# Substitutions in a minibinder against a peptidylprolyl isomerase

The target was a peptidylprolyl isomerase from leotiomyceta.

Target sequence: MGVTKQLISPGNGTDKPKQGDTITMEYTGTLYDQNAPDNKGKQFDSSVGRGDFQTKIGVGQVIRGWDEGVLSADGGMTLGEKCRLTITGDYAYGSRGFPGLIPPNATLVFDVQLKGINSKMM

Starting binder sequence: DEEEEERLEEIMREAREVMEEIEELYREARRRGADYAEFARAILRFARRKDYPLMEMIQMFRKYEEYRERKERER

The predicted pose of the binder on its target:
């Protein structure tokens, strides 16, 4: 339960974000679908084509699954890393979901790439 | 409690333009007697119209709700 990480492409292996860092991330979020390729069902959000997303990490400005997925899962992400985070509802938008977009208790799948840590870019 | 309130107020200040729009949408929803689902969909329409990242918008909306609930309990 929580967040599981699958490596898609390795990062530089050395630069890891810390709690409170501002990260720059490219992401595509989909609803989990056990019957879909890579379990990626309906897309609900993506930064692709919009410019990369910046947020402080580890401080609850994003869902818990991102905070833990970026900082801790499998030793944490490194700069440049692409991975797939599978995040259970309790680490995402919970039993309330978000009407019109995220069902109650939905498990989410995020393909993400860590493109920057503070001013350091891939 | 006090640290959470300070953090919520900081979030409100740092994202002031977005939070002011969320507040306006909330007031409009209250005037119409709209339910949560109607309010949430209005938030989505605003985010799509502004090309605002939905993940960030949803998180800001959740923080706004926490702030509102806390203020109501402290009346």
């Amino acid at each position: 339960m929580g967040v599981t990480k699958q490596l898609i492409s390795p990062g530089n292996g050395t630069d890891k974000p810390k709690q409170g860092d501002t990260i720059t991330m490219e992401y595509t979020g989909t609803l989990y679908d056990q019957n879909a390729p890579d379990n990626k069902g309906k897309q609900f959000d993506s930064s692709v084509g919009r410019g990369d997303f910046q947020t402080k990490i580890g401080v609850g400005q994003v869902i818990r699954g991102w905070d833990e997925g970026v900082l801790s899962a499998d030793g944490g992400m490194t700069l440049g890393e692409k991975c797939r985070l599978t995040i259970t509802g309790d680490y995402a938008y919970g039993s309330r979901g978000f009407p019109g977009l995220i069902p109650p208790n939905a498990t989410l799948v995020f393909d993400v790439q860590l493109k920057g840590i503070n001013s350091k870019m891939m | 409690d006090e640290e959470e309130e300070e953090r919520l107020e900081e979030i409100m200040r740092e994202a002031r333009e977005v939070m002011e729009e969320i507040e306006e949408l909330y007031r409009e929803a209250r005037r119409r007697g709209a339910d949560y689902a109607e309010f949430a969909r209005a938030i989505l329409r605003f985010a799509r119209r502004k090309d605002y990242p939905l993940m960030e918008m949803i998180q800001m909306f959740r923080k706004y709700e926490e702030y509102r609930e806390r203020k109501e309990r402290e009346r």

All structures and binding effects described here were computed, and none was measured.

## Helix 4 and the loop before it

P53W replaced a binder loop proline that rested against target R50 and F53. Binding was predicted to be disfavoured relative to the starting design. The variant could not be placed reliably on the target, so it is only an inference that the indole was too bulky here.

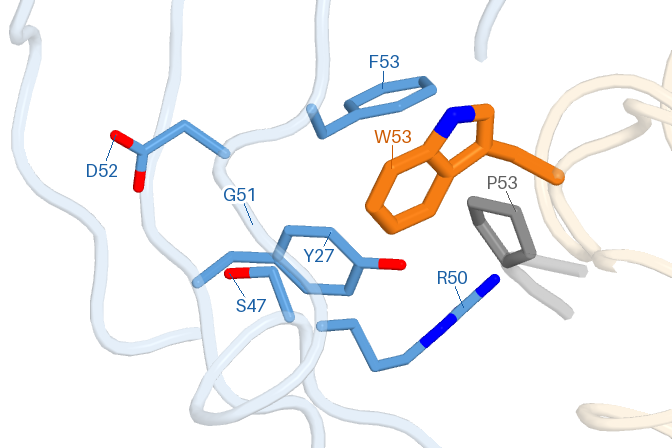
P53W, with the old side chain in gray, the new one in orange and target residues, including R50 and F53, in blue. In every panel, a dashed line is a polar contact in that particular model; only those that persist from model to model count as bonds in the text.

Q59I changed a helix 4 glutamine that hydrogen-bonded to the backbone of target G60 and V62 and lay against Q61 and V62. Predicted affinity was conserved, and the starting design stayed in place. Isoleucine lost the hydrogen bonds but still touched both Q61 and V62, so nonpolar packing may have compensated.

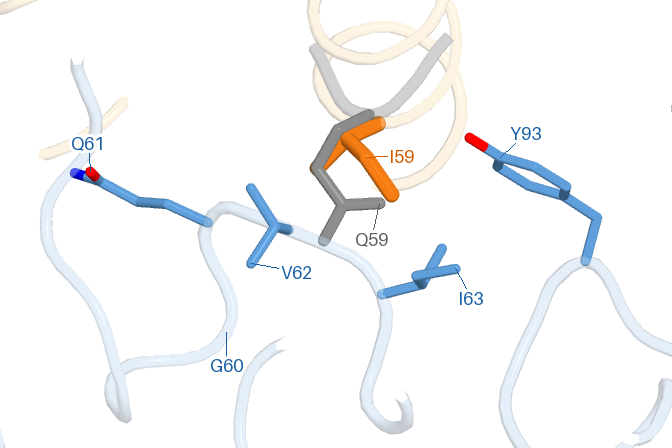
Q59I beside target G60, Q61 and V62.

E56D shortened a helix 4 glutamate that contacted target F53. It was modelled as binding-neutral and was not kept. Aspartate still reached the ring, suggesting that the extra methylene mattered little.

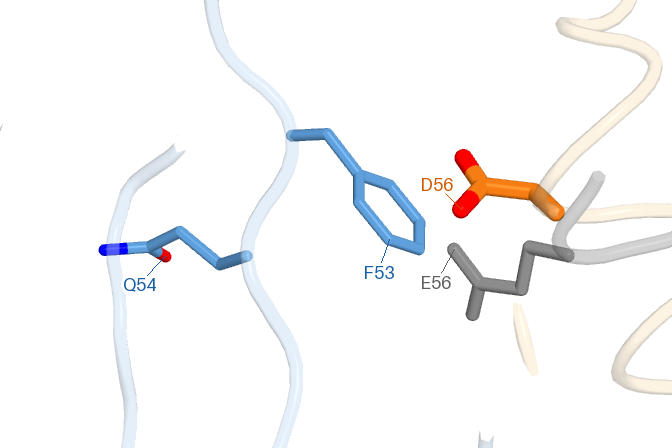
E56D with target F53 and Q54.

E65D shortened another helix 4 glutamate, which formed a salt bridge with target R96. Computed affinity was on a par with the starting design, which was retained. The bridge survived, and binder R62 gained a hydrogen bond to the backbone of target A92 and packing against Y93, without evident benefit.

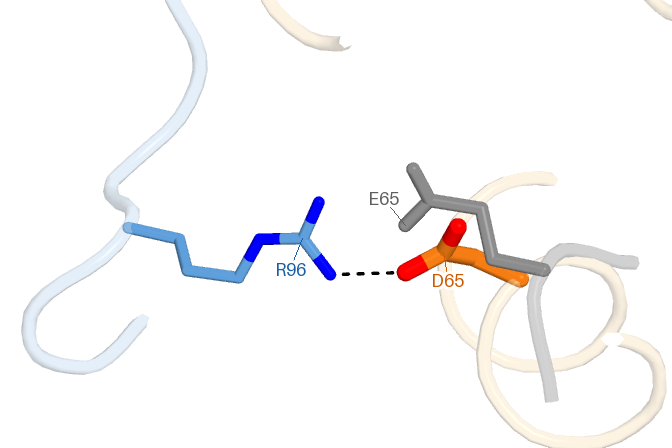
E65D near target R96.

E65V exchanged the same salt-bridging glutamate for a small nonpolar residue. The prediction was a gain in binding, and this became the best design so far. Valine only grazed target R96, while binder R62 again picked up target A92 and Y93. Those contacts had also appeared with E65D, so they could not explain the gain alone. Perhaps an acid here cost as much to desolvate as its salt bridge repaid, or more.

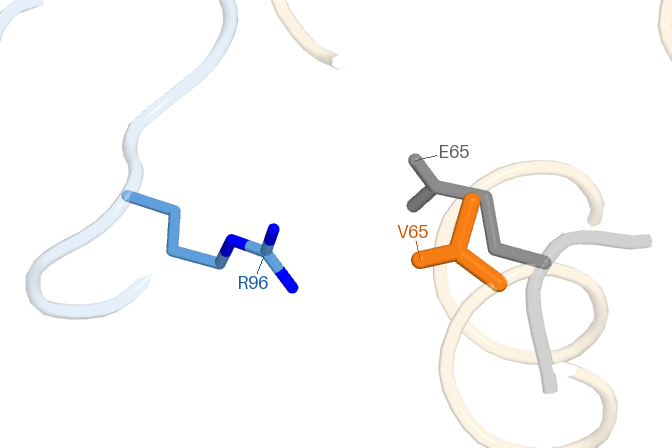
E65V near target R96.

P53V, made with V65 in place, removed the loop proline, which now touched only target F53. Binding was predicted to be strongly disfavoured, and no dependable arrangement of the complex emerged. A side chain that branches next to the backbone may have suited the turn into helix 4 poorly.

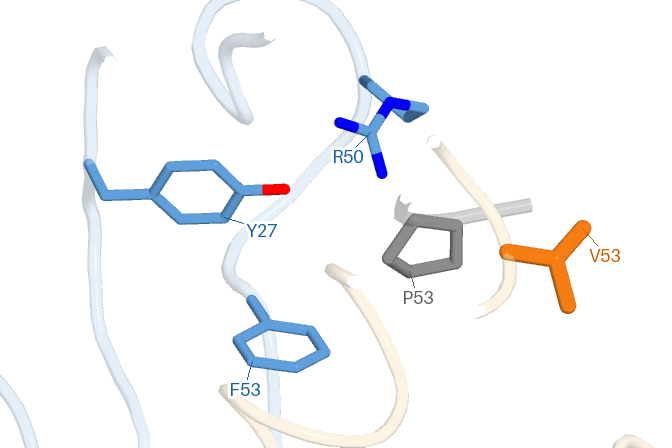
P53V laid onto the earlier design's pose, with target Y27, R50 and F53.

M55A trimmed a helix 4 methionine that sat among target Y27, F53, V62, W66 and F110 and hydrogen-bonded through its backbone to D45. Modelled affinity was compromised. Alanine kept only the backbone bond, probably leaving this largely aromatic pocket unfilled.

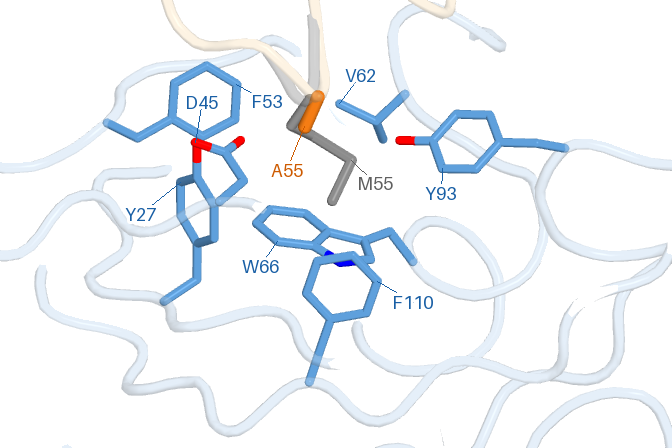
M55A among target Y27, D45, F53, V62, W66 and F110.

## Helix 3, helix 1 and the contact with target R50

A40L enlarged a helix 3 alanine lying against target F98 and P99. It was predicted to hinder binding severely. The binder's placement became uncertain, plausibly because leucine held the helix away from a target loop that alanine could approach closely.

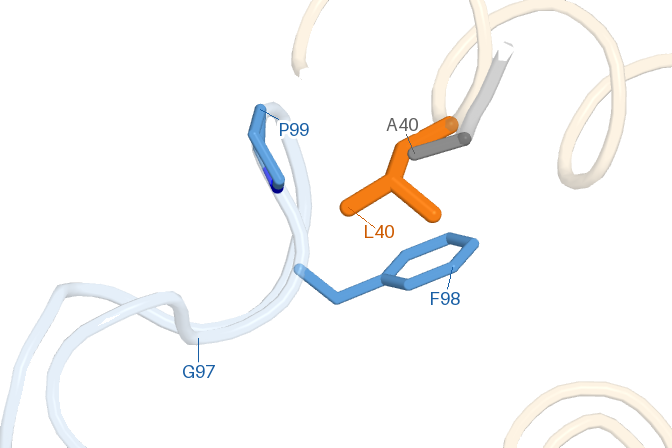
A40L beside target G97, F98 and P99.

R7E reversed the charge of a helix 1 residue that had no persistent contact with the target. Expected affinity matched that of the best design so far, and the substitution was dropped. Glutamate found no lasting partner either, consistent with a position outside the interface.

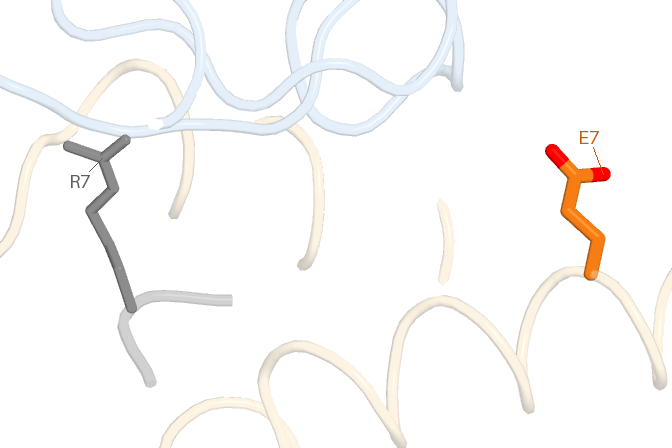
R7E, with the old binder laid onto the new pose and no target residue close enough to draw.

D51I replaced a binder loop aspartate that leaned on target R50 and formed a salt bridge with it. The computed result was a large loss of binding, with no trustworthy bound geometry. Isoleucine could not pair with the arginine's charge and may also have distorted the loop.

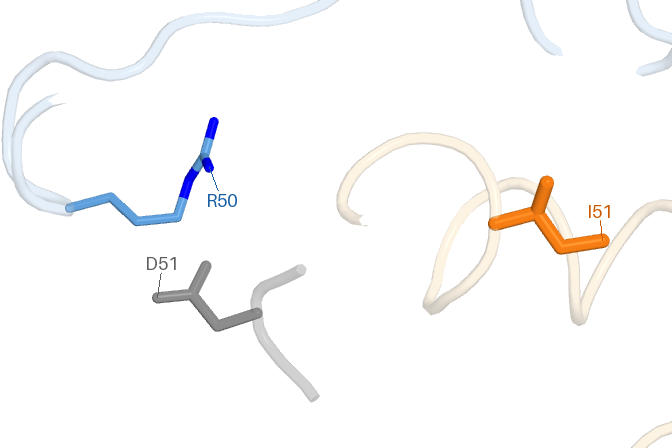
D51I laid onto the earlier design's pose, with target R50.

## Along helix 4

L54R put a positive charge at the start of helix 4, where leucine had rested against target D45. Interaction with the target was predicted to be heavily disfavoured. Arginine still touched D45 and hydrogen-bonded to the backbone of target F44, but formed no salt bridge. Partly burying an unpaired charge probably cost more than that bond returned.

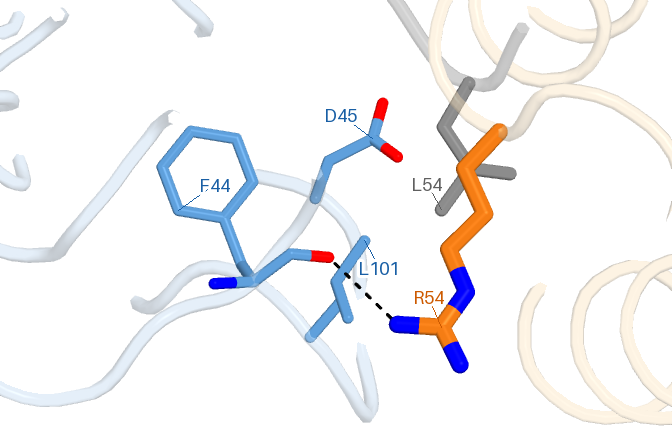
L54R with target F44, D45 and L101.

K63V replaced a helix 4 lysine that only brushed target G60. Predicted affinity was greatly improved, and the variant, carrying V63 and V65, became the best design so far. Valine made equally little contact with G60, while binder E14 gained a salt bridge with target K56. The local contacts did not explain so large a gain, though removing the lysine may have helped helix 1 settle against the target.

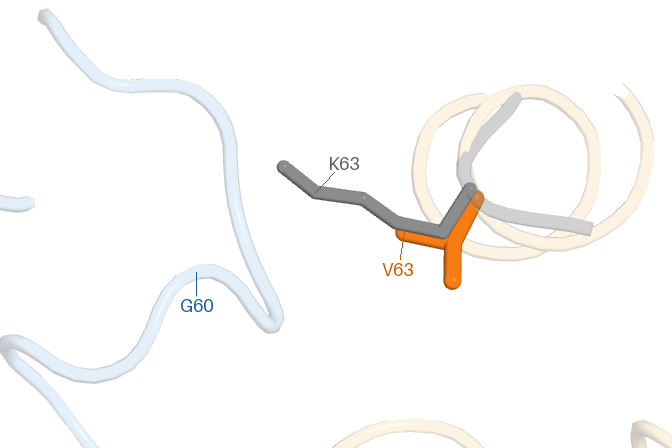
K63V near target G60.

M55Y put a ring in place of the binder methionine that nestled among target Y27, F53, V62, W66 and F110, with backbone hydrogen bonds to D45 and Y93. It hindered modelled binding greatly. Tyrosine hydrogen-bonded to W66 but lost V62 and Y93. Peripheral contacts appeared with target V59, P99 and G100, while binder D51 and P53 lost packing and binder Q59 lost its bond to target G60. The rigid ring probably shifted the binder, whereas flexible methionine could adapt to the pocket.

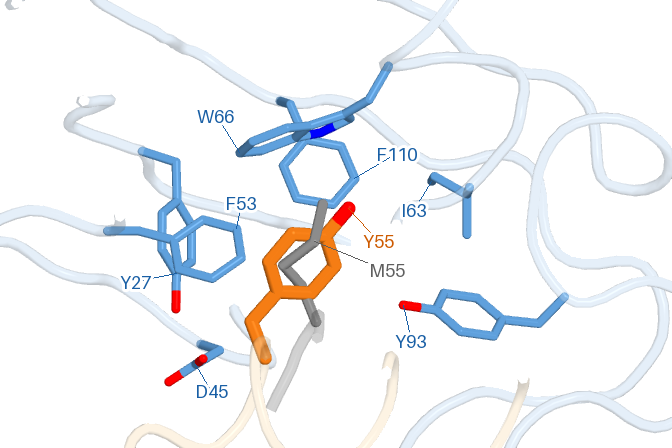
M55Y among target Y27, F53, W66, Y93 and F110.

I58Y enlarged a helix 4 isoleucine seated against target Y93 and F98. Computed affinity fell far below that of the best design so far. Tyrosine kept both contacts and hydrogen-bonded to the backbone of target Y93 and G97, and helix 3 gained some packing. However, binder M55 lost target Y27, binder F61 lost target F98, and binder R62 lost its bond to target A92. The added bulk seemed to have displaced its neighbours.

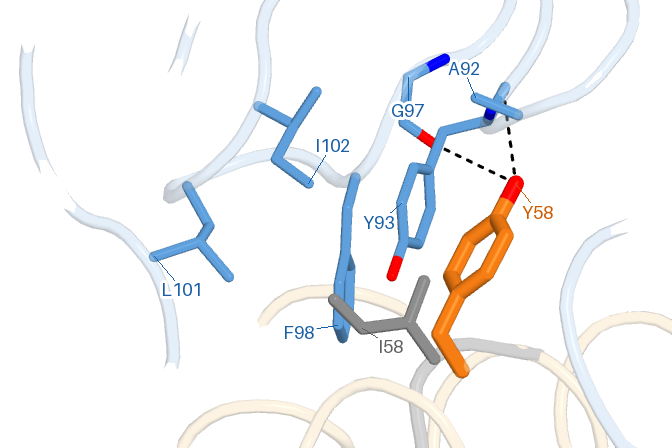
I58Y with target A92, Y93, G97 and F98.

## Around target Q61 and R50

A15R lengthened an alanine in the binder loop after helix 1, which had made no stable target contact. The prediction was a gain in binding, and R15 joined V63 and V65 in the best design so far. Arginine lay against target Q61, and binder M55 added contact with target I63. The long side chain probably extended the interface to a surface that alanine could not reach.

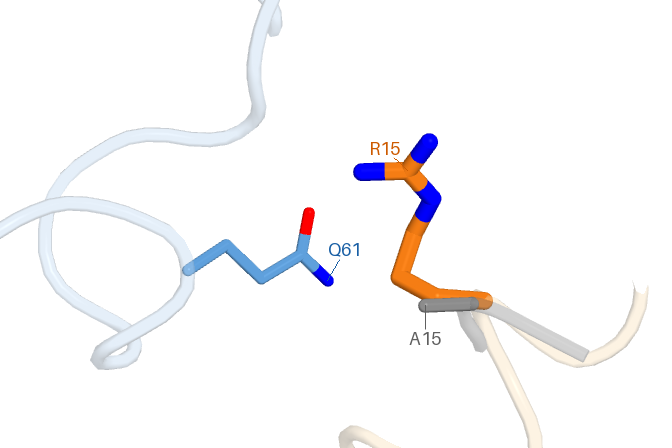
A15R beside target Q61.

P53R replaced the binder's loop proline, here in contact with target R50 and F53. Predicted binding was essentially unaffected, and proline was retained. Arginine kept both contacts and hydrogen-bonded to the backbone of target R50 and G51, while binder Y52 gained a backbone bond to R50. These additions may have been offset by repulsion between the two arginines and by the loss of binder D51's packing against R50.

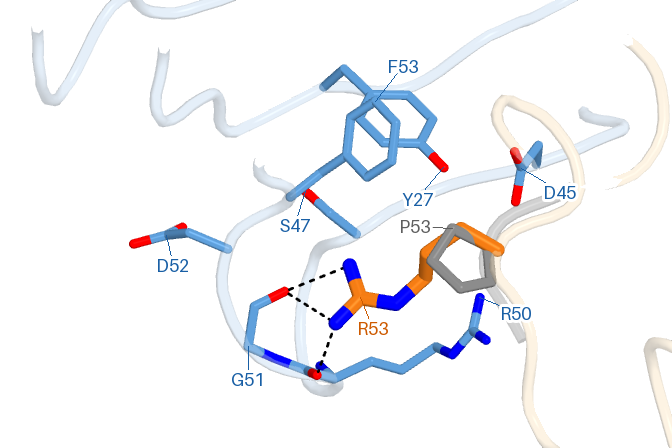
P53R with target R50, G51 and F53.

Q59F removed the binder glutamine that bonded to the backbone of target G60 and V62 and touched Q61, V62 and I63. Predicted affinity was badly compromised. Phenylalanine contacted only Q61. Binder I11 lost target G60, binder E14 lost its bond to Q61, and binder R15 traded packing on Q61 for a hydrogen bond. Despite new contacts with target G100 and L101 elsewhere, the ring seemed too large for a site that had accepted isoleucine.

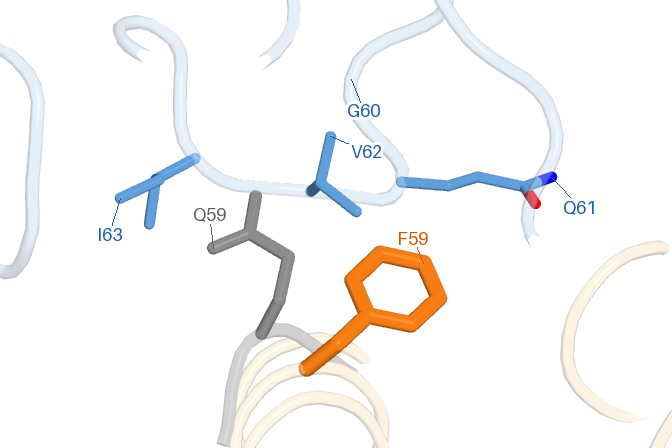
Q59F beside target G60, Q61, V62 and I63.

## The interface as a whole

The best design overall combined A15R, K63V and E65V. Its predicted binding was far better than that of the starting design, and its interface was modelled with confidence.

Final binder sequence: DEEEEERLEEIMRERREVMEEIEELYREARRRGADYAEFARAILRFARRKDYPLMEMIQMFRVYVEYRERKERER

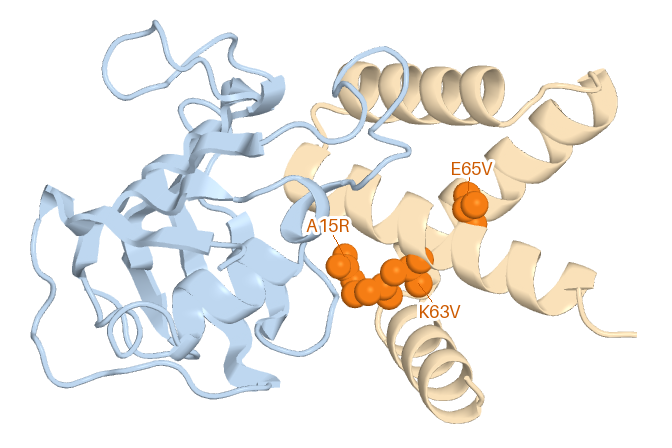
The final complex, with the target in pale blue, the binder in pale orange and the side chains that differ from the start as orange spheres.

The predictions favoured an interface built on binder helix 4, with flexible, nonpolar M55 filling the target's aromatic pocket, aliphatic I58 against target Y93 and F98, and leucine over arginine at 54. Position 59 accepted glutamine or isoleucine against target Q61 and V62. On helix 3, small A40 suited the close approach to target F98 and P99. In the binder loop facing target R50, aspartate was preferred to isoleucine at 51, and position 53 took proline or arginine but not tryptophan or valine.

The predicted gains came at the edges, from valines replacing charged residues at binder positions 63 and 65 and from an arginine at 15 that reached target Q61. The predictions argued against shrinking M55, enlarging A40 to leucine, or placing aromatic rings at 55, 58 or 59, even where a ring brought new hydrogen bonds.